The target is the UPF0102 protein SAMN04487969_101395 from Paenibacillus.

Target sequence: MTNRKQDQPDLPSSKRADKRKWTGKLGEAAAEAYLLDAGYSIVERNWRCRSGELDLIVCGEDKLVFVEVRTRRSGGRFGTAAESVDWRKQKQVAETAQVYLKLTRQLERSIRFDVIAITLEHDDAIRELKHIIAAF

Starting minibinder sequence: VEEELRRRRLVVRFPGGSVKAPIMEETQEELSQVVRDAHEAARRDPGARPGALFRMLQEFLREIRRAQEREEREERRRRQ

Backbone model:
């Protein structure tokens, strides 16, 4: 009997991290394209401070909109809740947005928090995009 | 072979212009630029419909995937 240790269908750990990075970048590109088609202007991408990160900041109809992008693959069972953002994440995003508004002297601006939820097919085709306005 | 793949570019045409992008993993790093270029070209088309940019992105990604699969098949063939 031969040892079958060399039959490994699983990707190396670094390859899995690269695929998740690609999934995230693809989702952010799709969200950006959608928002541009909808008439928004892109203000910031991946803005970061000590409090956290903001995926997209856009402007439309006198509002500054903080958009959280959630991306998942179709048929997957990973624990990503595509449409909802848990309370802890909502708080982090809101706190980070306040830092941004303070630093840019826009504390008086009308703001909104949206979610864009994206489902990808295994071939990277975009199966579905949901724009959830005023998601939190 | 990898250098050749990095040099190959896909041209996607849409009303108002075209966008060139590499087929290999550099596309991952240039996605934002591809989206911006497509958006600018779409602005030049007064007949552009809602969702045009999003639909072009979907087709672009499919074409990239097809090109990558062709190159993977050719590489396997060289190894017997």
């Amino acid at each position: 009997m031969t040892n079958r240790k060399q039959d490994q269908p699983d990707l190396p750990s670094s390859k899995r991290a690269d695929k998740r990075k690609w999934t995230g970048k693809l989702g952010e590109a799709a969200a950006e394209a959608y928002l541009l088609d909808a008439g928004y202007s892109i203000v910031e991408r991946n803005w970061r401070c000590r409090s956290g990160e903001l995926d997209l900041i856009v402007c439309g109809e006198d509002k500054l909109v903080f958009v959280e992008v959630r991306t998942r693959r179709s048929g997957g069972r990973f624990g990503t809740a595509a449409e909802s953002v848990d309370w802890r994440k909502q708080k982090q995003v809101a706190e980070t947005a306040q830092v941004y508004l303070k630093l840019t002297r826009q504390l008086e601006r009308s703001i909104r928090f949206d979610v864009i939820a994206i489902t990808l097919e295994h071939d990277d085709a975009i199966r579905e995009l949901k724009h959830i306005i005023a998601a939190f | 072979v990898e250098e050749e793949l990095r040099r190959r570019r896909l041209v996607v045409r849409f009303p108002g212009g075209s966008v060139k992008a590499p087929i290999m993993e550099e596309t991952q790093e240039e996605l934002s630029q591809v989206v911006r270029d497509a958006h600018e070209a779409a602005r030049r088309d007064p007949g552009a419909r809602p969702g045009a940019l999003f639909r072009m992105l979907q087709e672009f990604l499919r074409e990239i995937r097809r090109a990558q699969e062709r190159e993977e098949r050719e590489e396997r063939r060289r190894r017997q």

None of these binders has been made or tested, and all structures and binding effects described here are computed predictions.

What does H39Y, in the binder's second helix, do to the starting design? It is predicted to be harmful. The binder's His39 rests against the target's Leu36, and with tyrosine in its place the binder can no longer be positioned reliably on the target. The larger ring may not fit where histidine does, although there is no dependable structure to confirm this. The starting design remains the current lead.

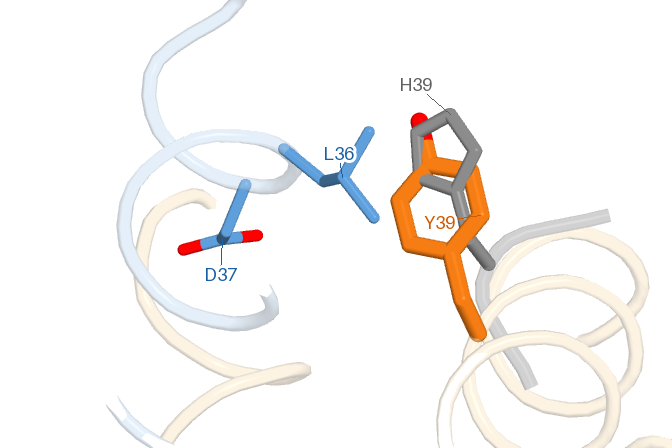
H39Y is shown near the target's Leu36 and Asp37, with the old side chain in gray, the new one in orange and target residues in blue. Here and below, any dashes link polar atoms that lie close in one sampled model; the text follows the consensus of the predictions, so the two can differ.

How does L53V, in the third helix, compare? The predicted effect is strongly positive. The binder's Leu53 lies against the target's Ala33, Leu36 and Asp37. Val53 gives up Leu36, keeps the other two, and adds a hydrogen bond from its backbone to Asp37. Elsewhere, binder Thr27 meets target Trp22 and binder Arg65 meets target Asp123, while binder Gln58 loses its hydrogen bond to the backbone of target Ile126. The shorter side chain plausibly lets the helix settle closer to the target. This variant becomes the current lead.

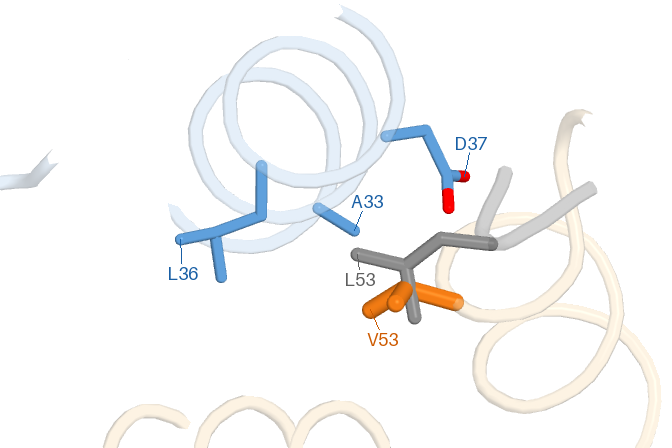
L53V is shown with the target's Ala33, Leu36 and Asp37.

What follows from V35H in the second helix? This mutation is predicted to be very harmful. In the current lead, Val35 nestles among Ala29, Glu32 and Ala33 on a target helix, whereas the histidine variant has no reliably modelled binding arrangement. Alanines allow a neighboring helix to approach closely, so a bulkier, more polar ring probably has nowhere to go. Val35 stays.

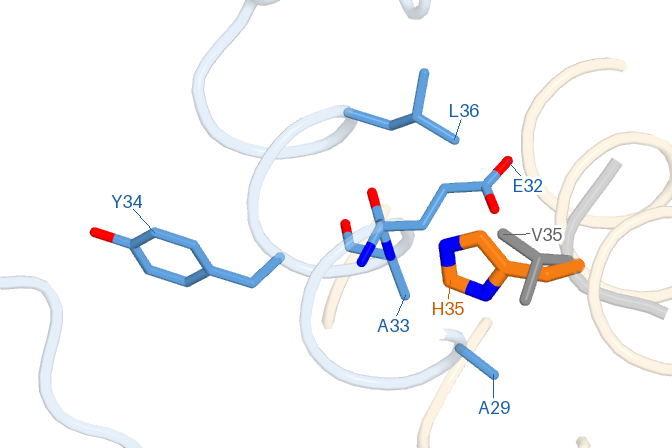
V35H is laid onto the earlier design's pose, beside the target's Ala29, Glu32, Ala33, Tyr34 and Leu36.

What is the effect of reversing a charge in the third helix with E69K? It is predicted to be harmless, but brings no gain. Neither Glu69 nor Lys69 of the binder makes a lasting contact with the target, which likely explains why either charge is accepted. The current lead keeps its glutamate.

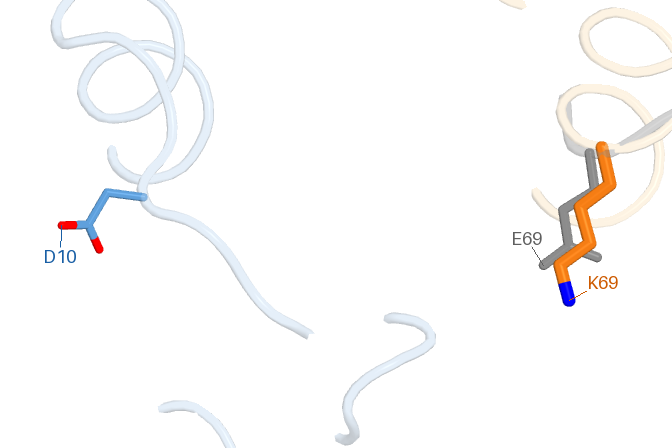
E69K is shown with the target's Asp10.

How does the binder fare with Q28E+L31F, both in its second helix? The predicted effect is negative, and the pair is not kept. Binder Gln28 touches target Trp22. The replacement glutamate instead touches target Lys25 and hydrogen-bonds to Asn46, but sits near the target's own negatively charged Glu28. Binder Phe31 keeps the leucine's contacts with target Trp22, Lys25 and Ala29 and adds Leu26. The whole binder shifts, and its Thr27 leaves target Trp22. Charge repulsion, the bulk of the ring, or both could be responsible, and this trial cannot separate them.

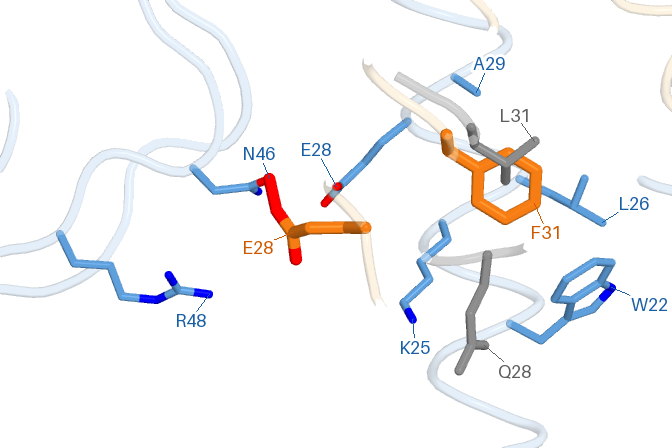
Q28E+L31F is shown among the target's Trp22, Lys25, Leu26, Glu28, Ala29, Asn46 and Arg48.

What about K20E+R65H, which changes the second strand and the third helix together? The pair is predicted to be helpful, and both mutations enter the current lead. Binder position 20 has no stable target contact as either lysine or glutamate, and binder His65 leans on the target's loop residue Asp123 just as Arg65 does. These contacts do not account for the gain. Both mutations make the binder less positive, which might matter, but this trial alone gives neither the credit.

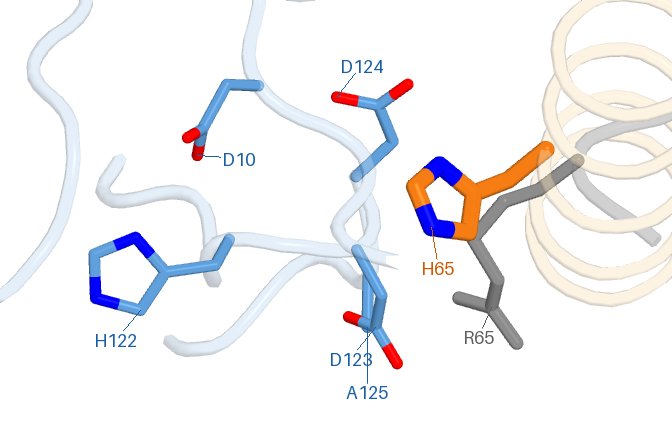
R65H is shown with the target's Asp10, His122, Asp123, Asp124 and Ala125.

What happens when E72D shortens a side chain in the third helix? The predicted effect is negative, so Glu72 is retained. Neither acid at this binder position steadily engages the target, and the differences appear far away. Binder Glu26 takes over from Thr27 and Gln28 against target Trp22, binder Gln28 gains a hydrogen bond to target Asn46, and binder Glu29 loses its salt bridge with target Lys21. Aspartate is less suited to helices than glutamate, which may contribute, but no local contact explains the result.

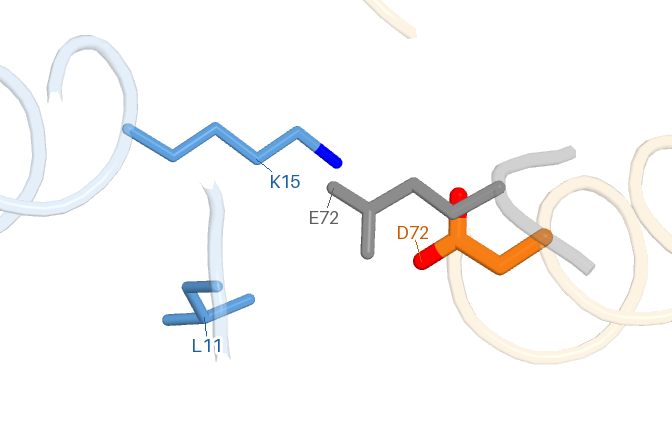
E72D is shown with the target's Leu11 and Lys15.

How does Q58A, also in the third helix, turn out? It is predicted to be harmful. The binder's Gln58 only grazes the target's loop residue Ile126, and alanine has no persistent contact at all. The longer side chain may provide useful cover for Ile126, though so light a touch is an incomplete explanation. Gln58 remains in the current lead.

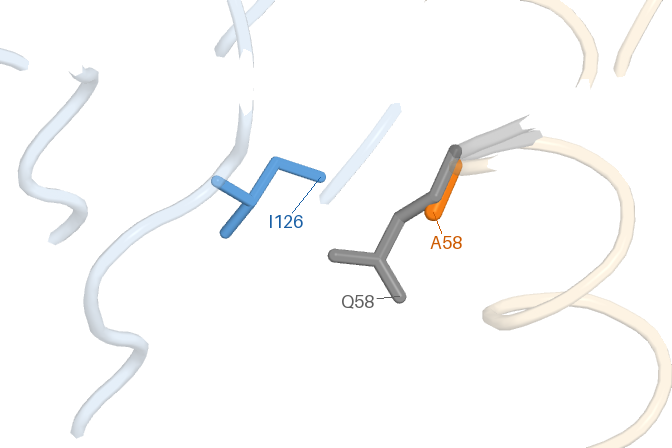
Q58A is shown beside the target's Ile126.

What comes of exchanging one hydrophobic residue for another in the second helix, with L31M? The predicted effect is neutral. Binder Leu31 sits against the target's Trp22, Lys25 and Ala29, and Met31 keeps Trp22 and Ala29 while letting go of Lys25. A flexible nonpolar side chain of similar size seems to cover this patch about as well. With no advantage to methionine, leucine stays.

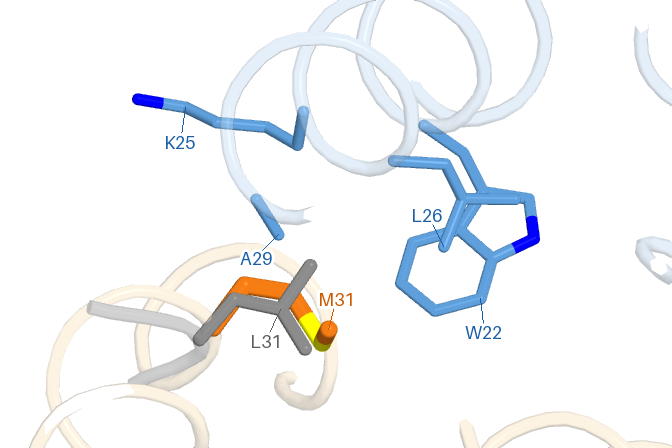
L31M is shown with the target's Trp22, Lys25, Leu26 and Ala29.

Where does R36K, further along the same helix, leave the design? It is predicted to be harmless. Binder Arg36 lies close to Arg45 on a target strand, putting two positive charges together, while Lys36 has no settled target contact. Separating like charges might be expected to help, so the unchanged outcome suggests that this pairing costs little. The mutation is not carried forward.

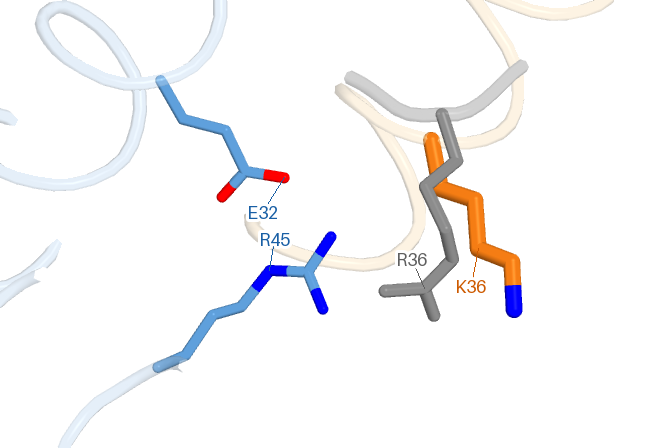
R36K is shown with the target's Glu32 and Arg45.

What does G51S do in the loop before the third helix? Its predicted effect is strongly negative. The binder's Gly51 just brushes the target's Asp37, and the serine variant yields no trustworthy model of the complex. Glycine fits tight spaces and adopts backbone angles that other residues resist. Serine may therefore crowd the site or distort the turn that brings the backbone of binder Val53 to target Asp37. Glycine is kept.

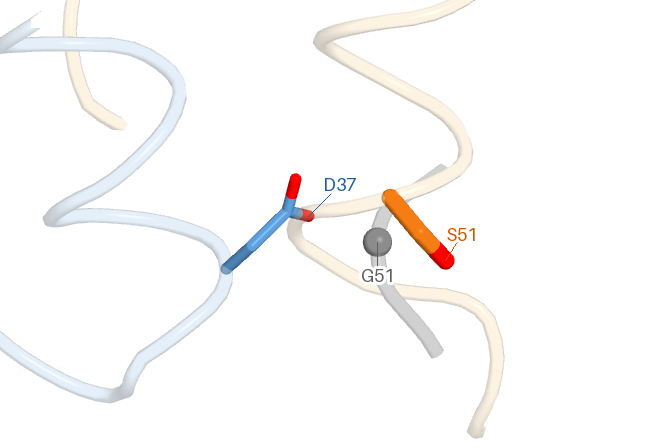
G51S is laid onto the earlier design's pose, next to the target's Asp37.

What if H65R restores the original residue in the third helix? The reversal is predicted to be harmless. Both His65 and Arg65 of the binder rest on target Asp123. Because this variant still carries K20E and performs like the current lead, the earlier gain from K20E+R65H probably owes more to K20E. That might reflect longer-range electrostatics or an effect on the binder's own fold. The current lead keeps His65.

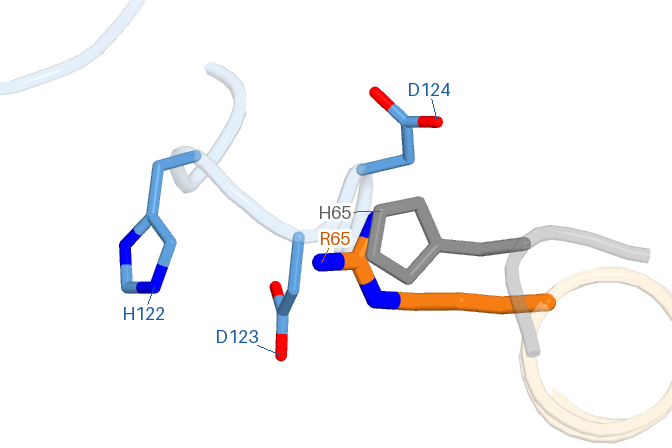
H65R is shown with the target's His122, Asp123 and Asp124.

How does R36H+L61Y, spanning the second and third helices, compare with the current lead? The combination is predicted to be harmful and is set aside. Binder His36 lacks the arginine's close approach to target Arg45 and finds no steady partner. Binder Leu61 touches the target's hydrophobic Trp22, Leu26 and Ile126. Tyr61 loses Trp22, keeps the other two and hydrogen-bonds to the backbone of Leu26, while binder Gln58 gains firmer contact with target Ile126. Since position 36 tolerates lysine, suspicion falls on fitting a large, polar-tipped ring at position 61, but neither mutation is tested alone.

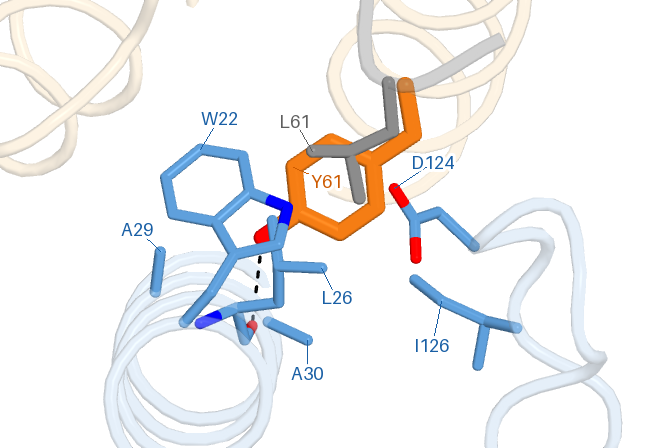
L61Y is shown among the target's Trp22, Leu26, Ala29, Ala30, Asp124 and Ile126.

What is the outcome of E72R in the third helix? The predicted effect is neutral, and Glu72 stays. Like glutamate, arginine at this binder position forms no lasting target contact. Charge thus seems unimportant here. Both residues favor helices more than aspartate does, which fits a structural explanation for E72D without proving it.

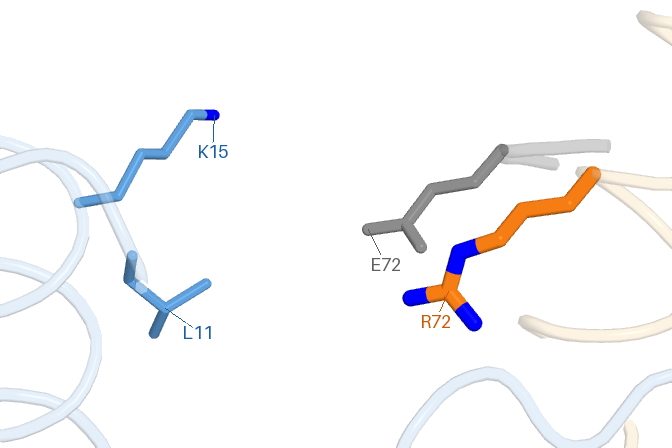
E72R is shown with the target's Leu11 and Lys15.

How does the design respond to E26P, in the loop before the second helix? The mutation is predicted to be helpful and joins the current lead. Binder Glu26 has no stable contact, whereas Pro26 lies against target Trp22 and makes a backbone hydrogen bond to target Lys25. Nearby, binder Gln28 gains a hydrogen bond to target Glu28, and binder Ser32 gains hydrogen bonds to target Glu32 and Arg45. In exchange, binder Thr27 and Gln28 leave Trp22, and the salt bridge from binder Glu29 to target Lys21 disappears. Proline pairs well with aromatic rings and restricts the backbone, so it may both cover the tryptophan and steady the start of the helix.

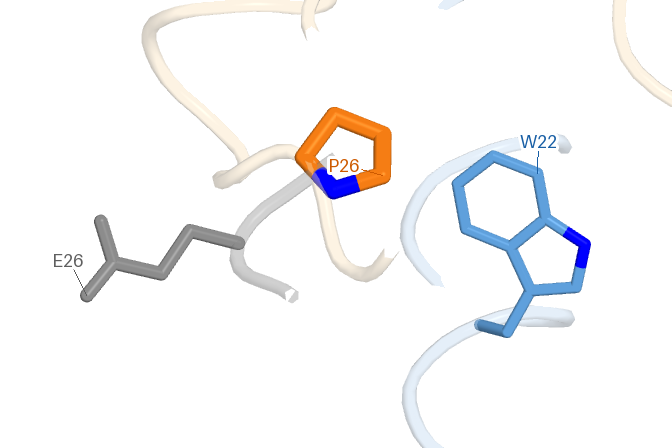
E26P is shown beside the target's Trp22.

What does removing a charge from the binder's second helix with D37Q do? It is predicted to be harmless. The binder's Asp37, unlike the target residue of the same name, has no regular partner across the interface, and neither does Gln37. Binder Ser32 picks up additional contact with target Arg45, with no evident benefit. The current lead is unchanged.

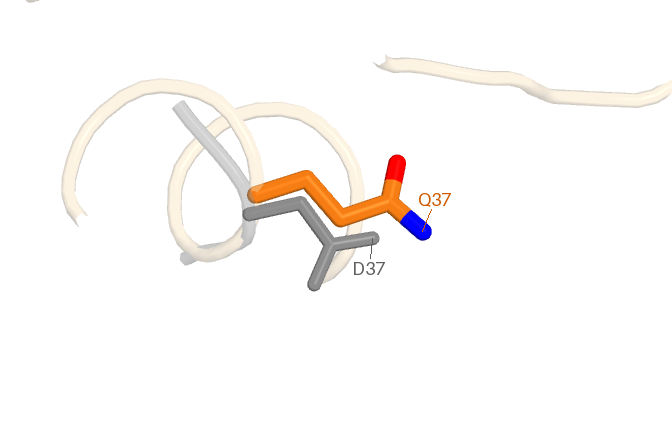
D37Q is shown with no target residue close enough to be drawn.

And what of R36E, a charge reversal at the neighboring position? The predicted effect is neutral. Binder Arg36 touches target Arg45 despite their shared positive charge. Glu36 forms a salt bridge with that arginine but also approaches the target's negative Glu32. Meanwhile, binder Ser32 adds contact with target Arg45, and binder Glu25 is no longer near the like charge of target Asp18. Attraction and repulsion may cancel, or this position may simply contribute little, as R36K also suggests. Arg36 is retained.

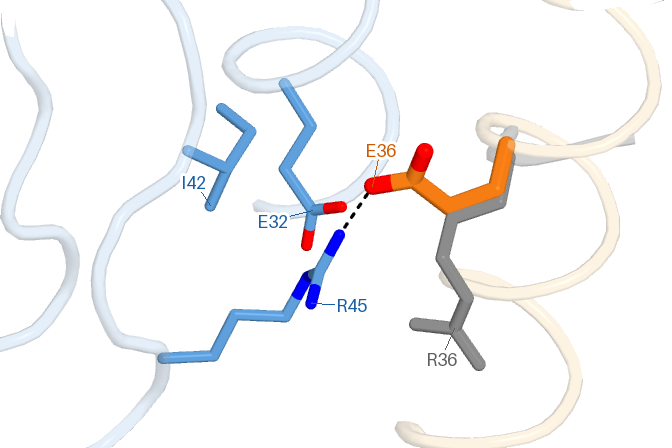
R36E is shown with the target's Glu32, Ile42 and Arg45.

What results from A52L, at the start of the third helix? The larger residue is predicted to be harmless, and it is not adopted. Both Ala52 and Leu52 of the binder hydrogen-bond to target Asp37 through the backbone. That interaction does not use the side chain, which probably explains the tolerance.

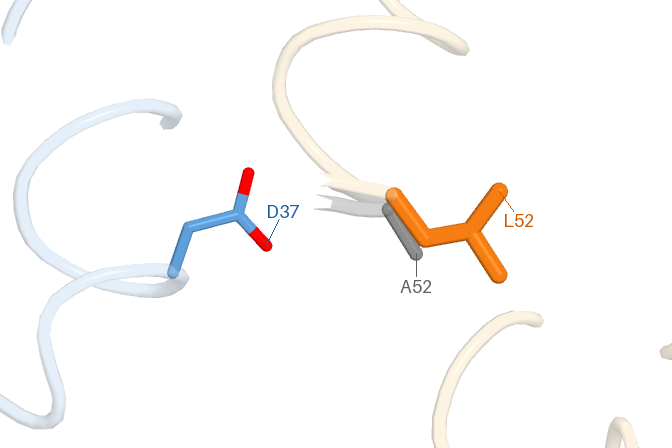
A52L is shown next to the target's Asp37.

How does V35K+R76N, in the second and third helices, fare? The predicted effect is strongly negative, and neither mutation is kept. In the current lead, Val35 fits against the target's Ala29, Glu32 and Ala33, while binder Arg76 has no consistent target contact. The double mutant cannot be placed on the target with confidence. A long, charged lysine in the valine's snug site is the likelier cause, given the outcome of V35H, although a contribution from R76N cannot be excluded.

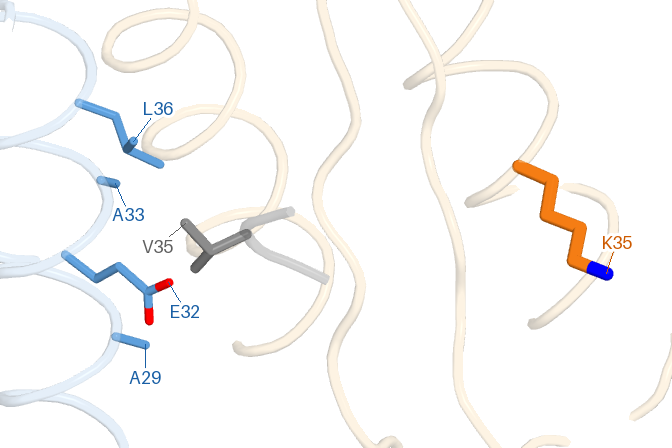
V35K is laid onto the earlier design's pose, beside the target's Ala29, Glu32, Ala33 and Leu36.

The best design overall carries K20E+E26P+L53V+R65H. It is predicted to be far better than the starting design, and its interface is modelled with confidence.

Final minibinder sequence: VEEELRRRRLVVRFPGGSVEAPIMEPTQEELSQVVRDAHEAARRDPGARPGAVFRMLQEFLREIHRAQEREEREERRRRQ

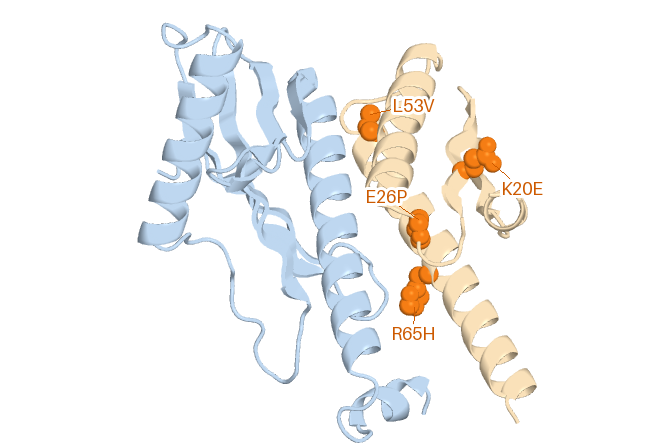
The whole final complex is shown with the target in pale blue, the binder in pale orange and the side chains that differ from the start as orange spheres.

Against this target, the predictions favor a close, nonpolar fit along the target helix running through Trp22 and Asp37. The binder's Val35, Val53 and Leu57 cover the patch formed by target Ala29, Ala30 and Ala33, with compact valine preferred over leucine at 53 and over histidine at 35. Binder Phe54 extends to target Tyr34, Ile126 and Leu129, although neither it nor Leu57 is varied in these trials. The backbone of binder residues 52 to 54 hydrogen-bonds to target Asp37, and glycine is favored just before them at position 51.

Around this core, the predictions favor binder Pro26 against target Trp22, leucine or methionine at 31, histidine at 39 and glutamine at 58, with Leu61 beside target Ile126. The binder's polar Gln28 and Ser32 supply hydrogen bonds to the target's Glu28, Glu32 and Arg45, and binder Glu20 appears useful without any steady contact. Binder positions 36, 37, 52, 65 and 69 tolerate the single mutations tried.

The predictions argue against larger polar or charged residues at binder position 35, serine at 51, tyrosine at 39, alanine at 58 and aspartate at 72. Glutamate at 28 and aromatic rings at 31 or 61 also deserve caution, though that evidence comes only from paired mutations.